Researcher: The target is a GGDEF domain-containing protein from Actinomycetota: MAVGDTYNIDHVANEIRRLRAAGVTQVCLLVCTAGEPDSSSPPGATTHAAVLRKAAHLFLISLRATDLVVRVADDRFAVLLSNADHSAGYRVRQRLWEQAAMLNLESGPPLLELQVDVYSGPPVARRLCRHLTQSPGSHVSAAVEGPDGS

The starting nanobody, numbered sequentially along its chain, is: EVQLVESGGGLVRAGGSLRLSCAASLRLFNSNLYDMGWFRQDPGKEREFVAAIILLVDDTSYPDSVKGRFTISKDNARNAVYLQMNNLKPEDTAVYYCAVARVGEFSAEGVDYWGQGTQVTVSS

Folding the sequences together gives this model.
């Protein structure tokens, strides 16, 4: 990812604020980590790029035009689903896994494995902050945080 | 709405360099699933692919005719992409168009938004 603002959670936080102002009451956050299955060492730059290219295509064929995809780390993406409850989030996760398997069959190596964590309800922005700030040394606050009752 | 503003064209001698820029609306750079890049066109011909970058993941592609001489890059702070053109040849003379398409659809038929074009002329 280029140096600058693509690792910045501000884009996701701004979209959550915009959706709230527009009256959207349910959003779902998917935190997606893209990699190769069973890798014992970091991939080379060419393999890493190919995996990310496959992930970009996966998101295009799996998500709606109203969904937001933001790269939030070198191998991690935040996907914001508008007008989506927890159940919708799990359905999108399953679709992502199914479509990734199909892309792997069609294109072969390098294989894409996508880890997907699903968050919904009022604390979505806080969950985004946690995932981004759980990287070593990073701290960011989002204005749209709320409690998650789990 | 997407607005594309190109600049940087001009006249240059063979072997020289130019840098084209294309500034895009902030909405495009909010990490949407787009490819952005450049086509070029000789009079009476179809537009020819020159360079593309997948904005989400920074993956770049080029045809063999410009590979090694042209480099596309993006600048999220300025909401822009750049085409650095080195070792220019007379056959690079064309109108260069900035273009935006959905990921994987960067062909002349798949482009969603075109710039107005900027002339590049390479003299012998």
């Amino acid at each position: 990812m280029a140096v600058g603002d693509t690792y910045n959670i501000d884009h996701v936080a701004n979209e959550i604020r915009r959706l709230r102002a527009a009256g959207v009451t349910q959003v779902c956050l998917l935190v997606c980590t893209a990699g190769e299955p069973d890798s014992s060492s970091p991939p080379g730059a060419t393999t890493h790029a190919a995996v990310l290219r496959k992930a970009a295509h996966l998101f295009l064929i799996s998500l709606r035009a109203t969904d937001l995809v933001v790269r939030v780390a070198d191998d991690r993406f935040a996907v914001l689903l508008s007008n989506a409850d927890h159940s919708a989030g799990y359905r999108v996760r399953q679709r992502l896994w199914e479509q990734a398997a199909m892309l792997n069959l069609e294109s072969g190596p390098p294989l894409l494995e996508l880890q997907v964590d699903v968050y919904s309800g009022p604390p979505v922005a806080r969950r985004l902050c946690r995932h981004l700030t759980q990287s070593p040394g990073s701290h960011v606050s989002a204005a749209v945080e709320g409690p998650d009752g789990s | 709405e997407v607005q594309l503003v190109e600049s940087g064209g001009g006249l240059v001698r063979a072997g020289g360099s130019l840098r084209l820029s294309c500034a895009a609306s902030l909405r495009l750079f909010n990490s949407n699933l787009y490819d952005m890049g450049w086509f070029r066109q000789d009079p009476g011909k179809e537009r020819e692919f020159v360079a593309a970058i997948i904005l989400l993941v920074d993956d770049t592609s080029y045809p063999d005719s410009v590979k090694g001489r042209f480099t596309i890059s993006k600048d999220n702070a300025r909401n822009a992409v750049y085409l650095q053109m080195n070792n220019l040849k007379p056959e690079d003379t064309a109108v260069y168009y900035c273009a935006v398409a959905r990921v994987g659809e960067f062909s002349a038929e798949g482009v969603d938004y075109w710039g107005q074009g900027t002339q590049v002329t390479v003299s012998s």

Modeller: All structures and binding changes here are computed predictions, not experimental observations.

Researcher: What does L56F do in the binder's CDR2?

Modeller: Leu56 nestles among target Ala56, Phe59, Val69, Val70, Arg71 and Phe77. The calculation strongly disfavors the mutant and cannot place it reliably. A rigid ring probably fits this largely hydrophobic pocket poorly.

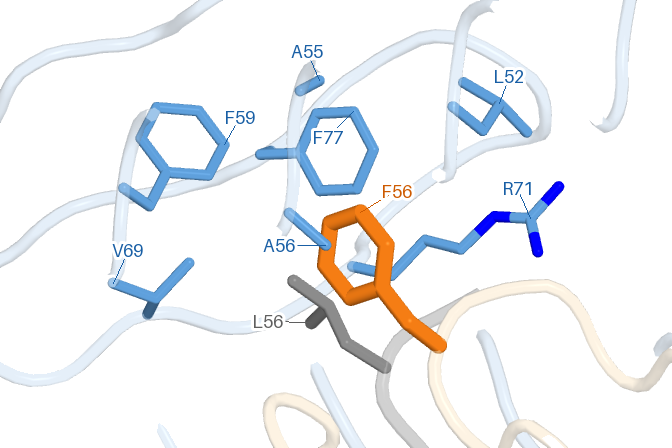
L56F near target Ala56, Phe59 and Phe77, with the old side chain gray, the new one orange and target residues blue. Dashes in these pictures mark polar contacts in a single prediction; the text follows the consensus of the predictions, so the two can differ.

Researcher: And L56W, in that same pocket?

Modeller: It too is heavily disfavored, with no dependable pose. Tryptophan is larger still, so crowding is a likely cause.

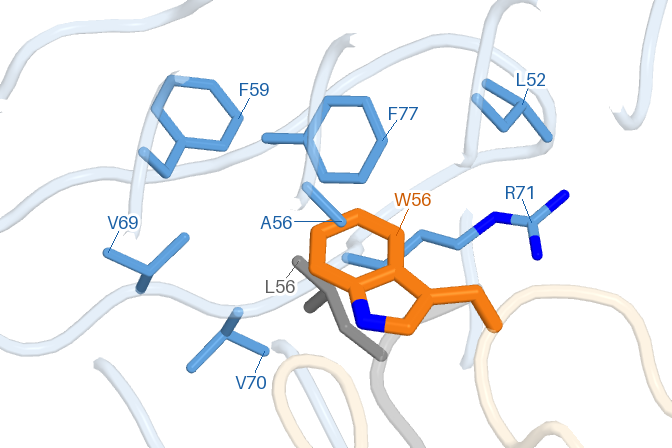
L56W beside target Phe59, Val69 and Phe77.

Researcher: How about I54W+L56K+D58F, all in CDR2?

Modeller: Besides the pocket leucine, this replaces Ile54, which grazes target Arg53 and Ala56, and Asp58, which forms a salt bridge with target Arg71. The mutant is strongly disfavored and its placement uncertain. Burying a charge, losing the bridge and adding bulk could each contribute.

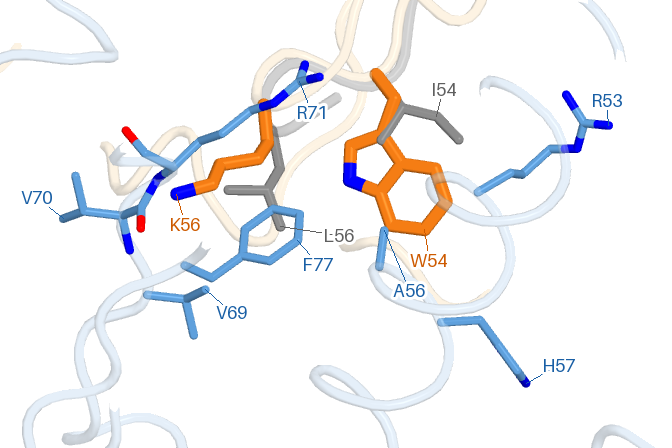
L56K and I54W overlaid on the parent's pose, near target Arg53, Ala56 and Arg71.

Researcher: What happens with L33T+L56Y+R102S?

Modeller: Along with Leu56, this changes CDR1's Leu33, which rests against target Phe59, Leu60 and Val69, and CDR3's Arg102, which touches target Leu60. The calculation disfavors it by a wide margin and finds no trustworthy arrangement. Polar groups may suit this greasy surface badly, though the replacements cannot be judged separately.

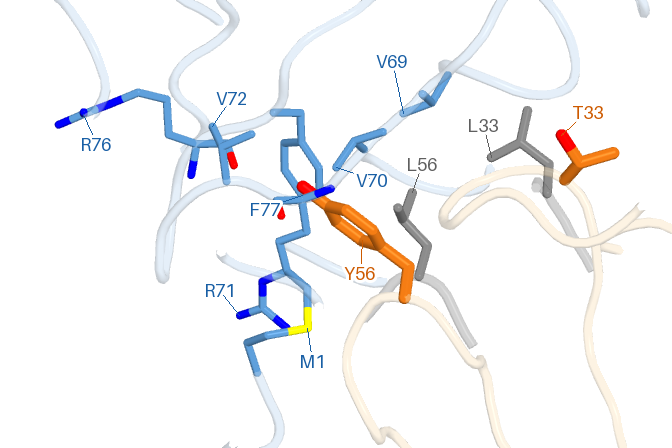
L56Y and L33T overlaid on the parent's pose, near target Val69, Arg71 and Phe77.

Researcher: What about I54V alone?

Modeller: Ile54 only brushes target Arg53 and Ala56, and the calculation is indifferent to shortening it, so the parent stays. Valine keeps a faint contact with target Ala56, suggesting the missing methyl group contributes little.

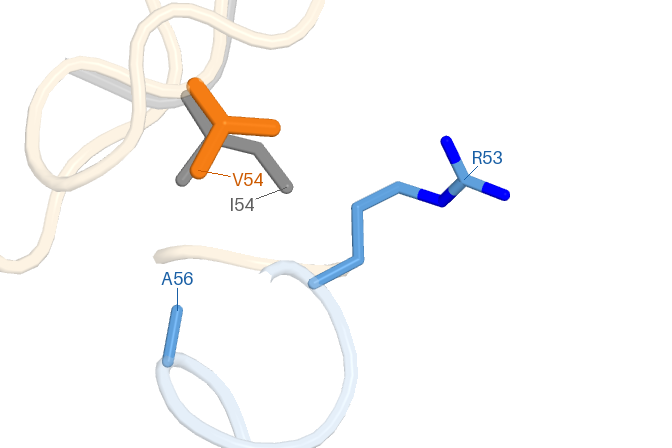
I54V beside target Arg53 and Ala56.

Researcher: And L56I, swapping the pocket leucine for its isomer?

Modeller: That is disfavored, though less severely than the aromatic replacements, and no reliable pose emerges. Isoleucine has the same volume but branches nearer the backbone, so shape appears to matter as well as size.

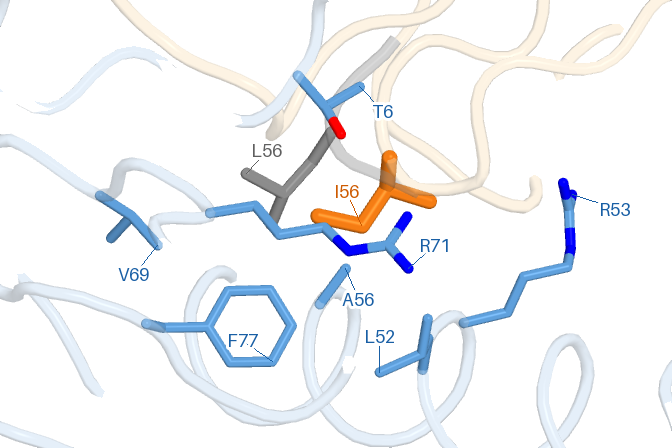
L56I near target Ala56, Val69 and Phe77.

Researcher: What does Y34R do in CDR1?

Modeller: Tyr34 has no lasting contact with the target. The mutant is favored by the calculation and becomes the parent. Arg34 makes no steady contact either, but the pose shifts and binder Asn76 now meets target Tyr7. The benefit may be indirect, through how the binder sits.

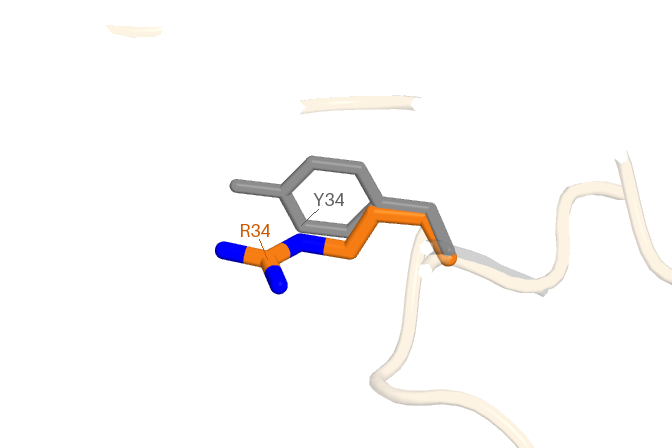
Y34R, with no target residue close enough to draw.

Researcher: On that parent, how does V57Q+D58I+V103I fare?

Modeller: Binder Val57 touches target Leu52 and Phe77 and makes a backbone hydrogen bond to target Arg71, the salt-bridge partner of binder Asp58. Val103, in CDR3, lies against target Ala56. The combination is strongly disfavored, leaving the pose unresolved. Added polarity at 57 and the lost charge at 58 are plausible causes, but neither is isolated.

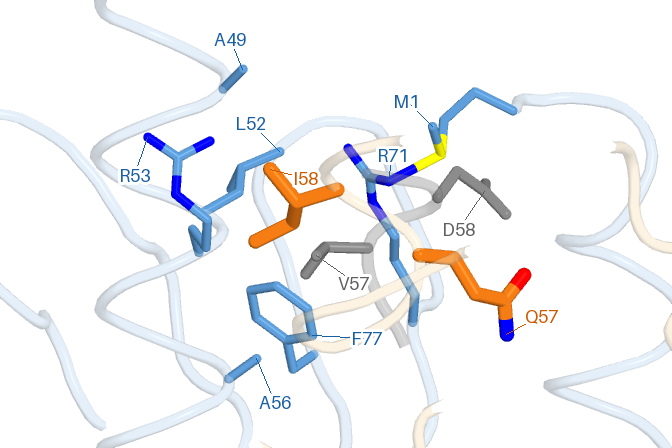
V57Q and D58I overlaid on the parent's pose, near target Leu52, Arg71 and Phe77.

Researcher: And L56M?

Modeller: In this parent, Leu56 contacts target Ala56, Phe59, Val69, Val70 and Phe77. Methionine is heavily disfavored and yields no convincing placement. Although hydrophobic, its longer, flexible chain probably cannot reproduce leucine's branched fit.

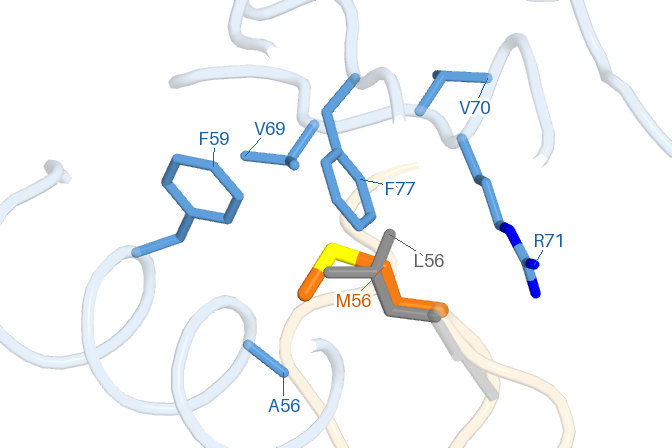
L56M among target Ala56, Phe59, Val69 and Phe77.

Researcher: What comes of L33I?

Modeller: Leu33 leans on target Phe59, Leu60 and Val69, and the calculation disfavors the replacement. Isoleucine reaches the same residues, but the pose shifts. Its different branching may fit less comfortably, though the contacts alone do not explain the result.

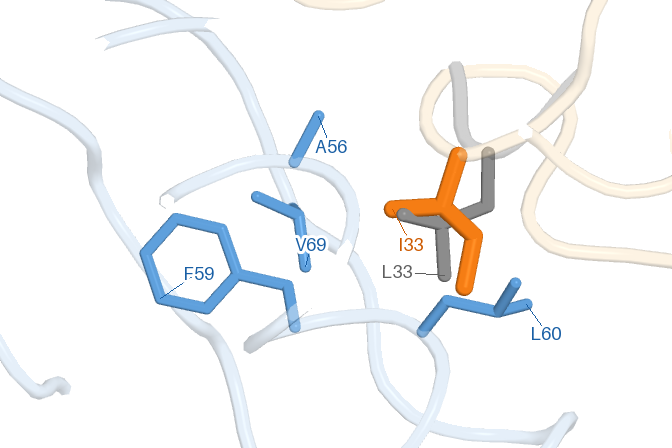
L33I beside target Phe59, Leu60 and Val69.

Researcher: How does L56F behave with Arg34 present?

Modeller: Leu56 still occupies the pocket lined by target Phe59, Val69 and Phe77, and the mutant is again strongly disfavored, without a settled pose. The apparent preference for leucine holds in both backgrounds.

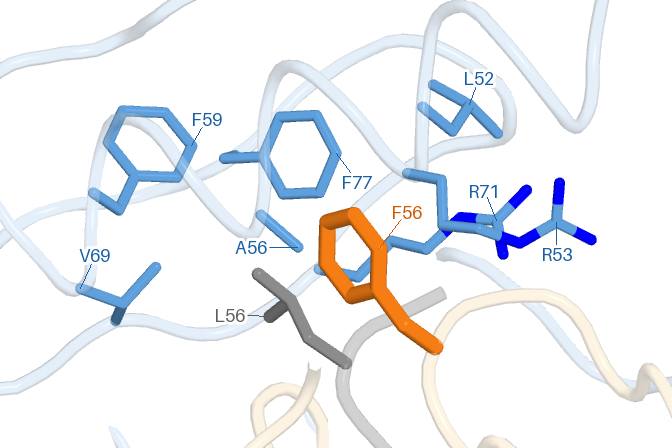
L56F near target Ala56, Phe59, Val69 and Phe77.

Researcher: What about E105R in CDR3?

Modeller: Glu105 has no persistent partner on the target. The calculation favors this charge reversal, so it joins Y34R in the parent. Arg105 also lacks a steady partner, so contacts offer no explanation. Longer-range electrostatics or altered loop behavior might be responsible.

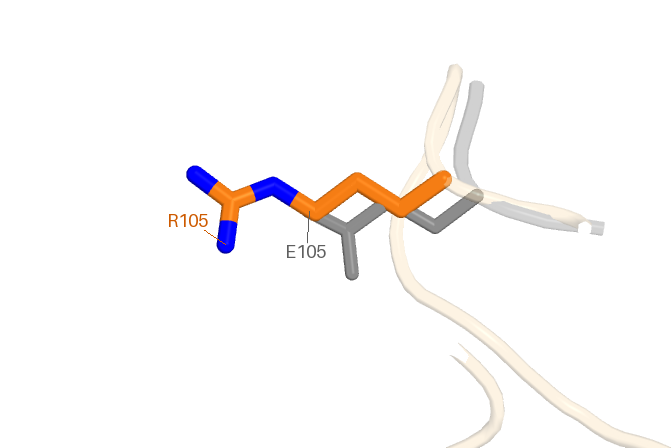
E105R, with no target residue within drawing range.

Researcher: And L33F on this parent?

Modeller: Leu33 still covers target Phe59, Leu60 and Val69. Phenylalanine is disfavored by a large margin. It keeps those partners and adds target Leu63, while target Ala56 gains contact with binder Val57 and loses it with binder Val103. The ring may disturb neighboring packing, so touching more residues need not improve predicted binding.

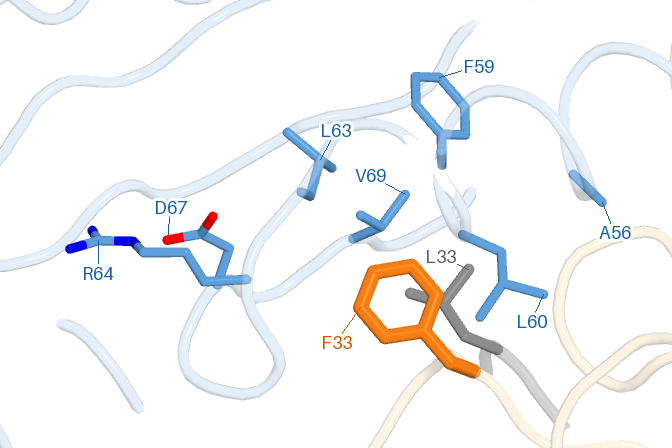
L33F near target Phe59, Leu60, Leu63 and Val69.

Researcher: What does L33F+I54M+V103F give?

Modeller: In the parent, Leu33 sits on that same patch, Ile54 touches target Arg53, and Val103 touches target Ala56. This mutant is disfavored. In a shifted pose, Phe33 retains leucine's partners, Met54 has no steady contact, and Phe103 reaches target Ala56 and Leu60. Binder Val57 gains target Ala56, but binder Leu56 loses target Phe59, which may outweigh the additions.

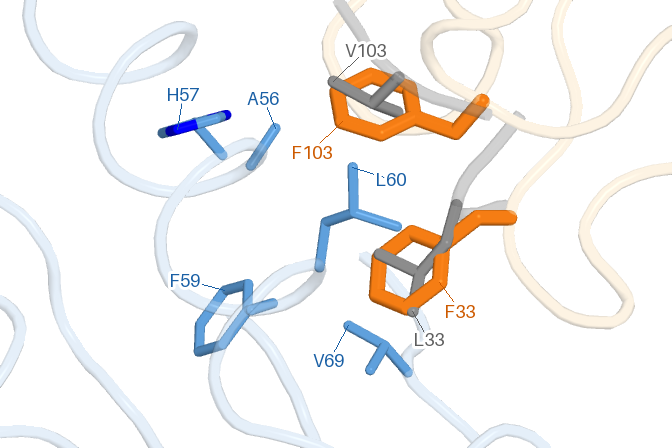
L33F and V103F beside target Ala56, Phe59, Leu60 and Val69.

Researcher: And F29S+L33F+V103F?

Modeller: Phe29, in CDR1, lies against target Ala65 and Thr66, while Leu33 and Val103 have the partners just described. The calculation favors this mutant, making it the parent.

The binder adopts a different pose. Its Ser29 makes a backbone hydrogen bond to target Asn8, Phe33 moves to target His11 and Val70, and Phe103 covers target Ala56, Phe59 and Val69, taking over part of Leu33's former patch. The same two phenylalanines are disfavored alongside I54M, so context seems decisive. Shrinking residue 29 may permit the rearrangement, but keeping Ile54 could also matter, and no single replacement can take the credit.

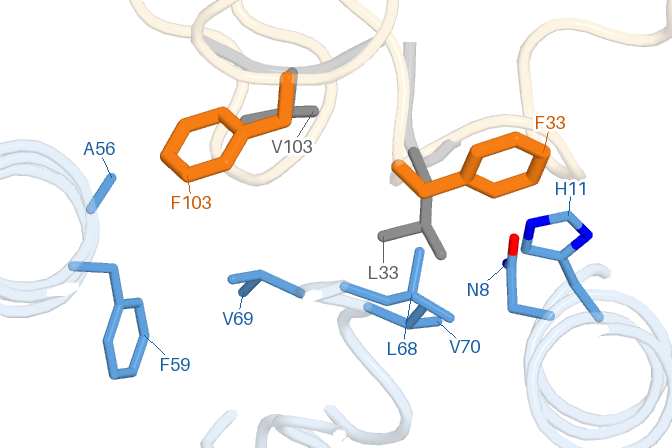
L33F and V103F, with the old binder overlaid on the new pose, near target His11, Phe59, Val69 and Val70.

Researcher: From there, what about N30K+F33I+R102Y?

Modeller: Binder Asn30 touches target Tyr7, Phe33 rests on target His11 and Val70, and Arg102 skims target Asp67 and Leu68. The calculation strongly disfavors the mutant and gives no reliable placement. Disrupted CDR1 packing is a reasonable guess, although the new tyrosine could contribute.

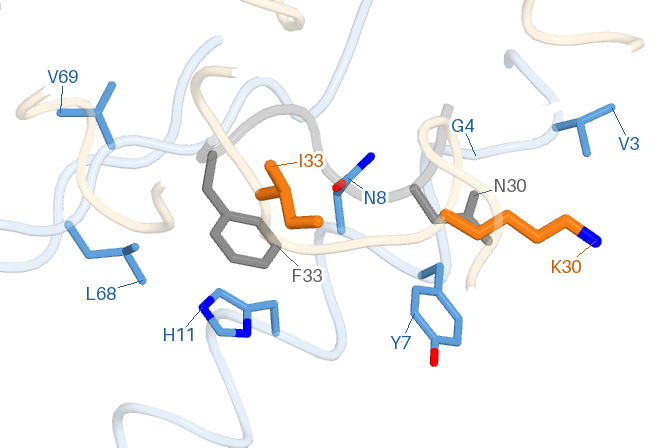
F33I and N30K overlaid on the parent's pose, near target Tyr7, Asn8 and His11.

Researcher: Which design comes out best overall?

Modeller: The one carrying F29S+L33F+Y34R+V103F+E105R, which is strongly favored over the start and has a confidently predicted interface: EVQLVESGGGLVRAGGSLRLSCAASLRLSNSNFRDMGWFRQDPGKEREFVAAIILLVDDTSYPDSVKGRFTISKDNARNAVYLQMNNLKPEDTAVYYCAVARFGRFSAEGVDYWGQGTQVTVSS

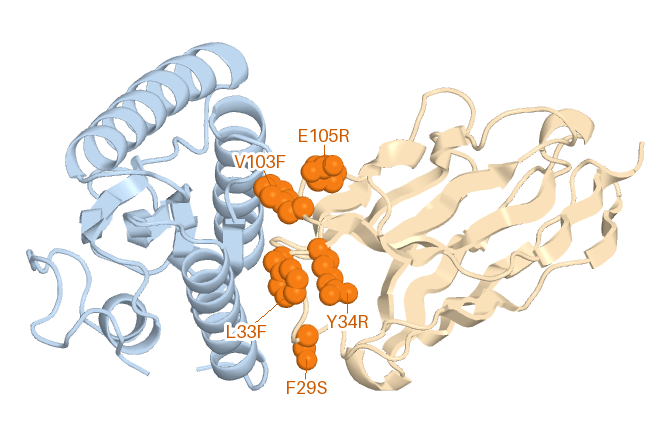
The whole final complex, with the target pale blue, the binder pale orange and side chains that differ from the start as orange spheres.

Researcher: What does this target want from a binder?

Modeller: The predictions favor leucine at binder position 56, seated against target Ala56, Val69, Val70, Arg71 and Phe77, with a backbone hydrogen bond to that arginine. Beside it, the small hydrophobic Val57 covers target Leu52, Arg53, Ala56 and Phe77, and binder Asp59 touches target Arg53.

They also favor serine at 29 with phenylalanines at 33 and 103, taken as a set. In that pose, binder Ser29 and Asn32 hydrogen-bond to target Asn8, binder Asn30 meets target Tyr7, and the two rings cover the target's His11 and Phe59 patches. Arginines at 34 and 105 are each favored for unclear reasons, although Arg105 does touch target Ala65 in the final design.

The calculation argues against replacing Leu56, even with isoleucine or methionine, and against isoleucine or phenylalanine at 33 as a lone replacement. Changes at 30, 57, 58 and 102 deserve caution, but appear only in disfavored combinations, so their individual costs remain unknown.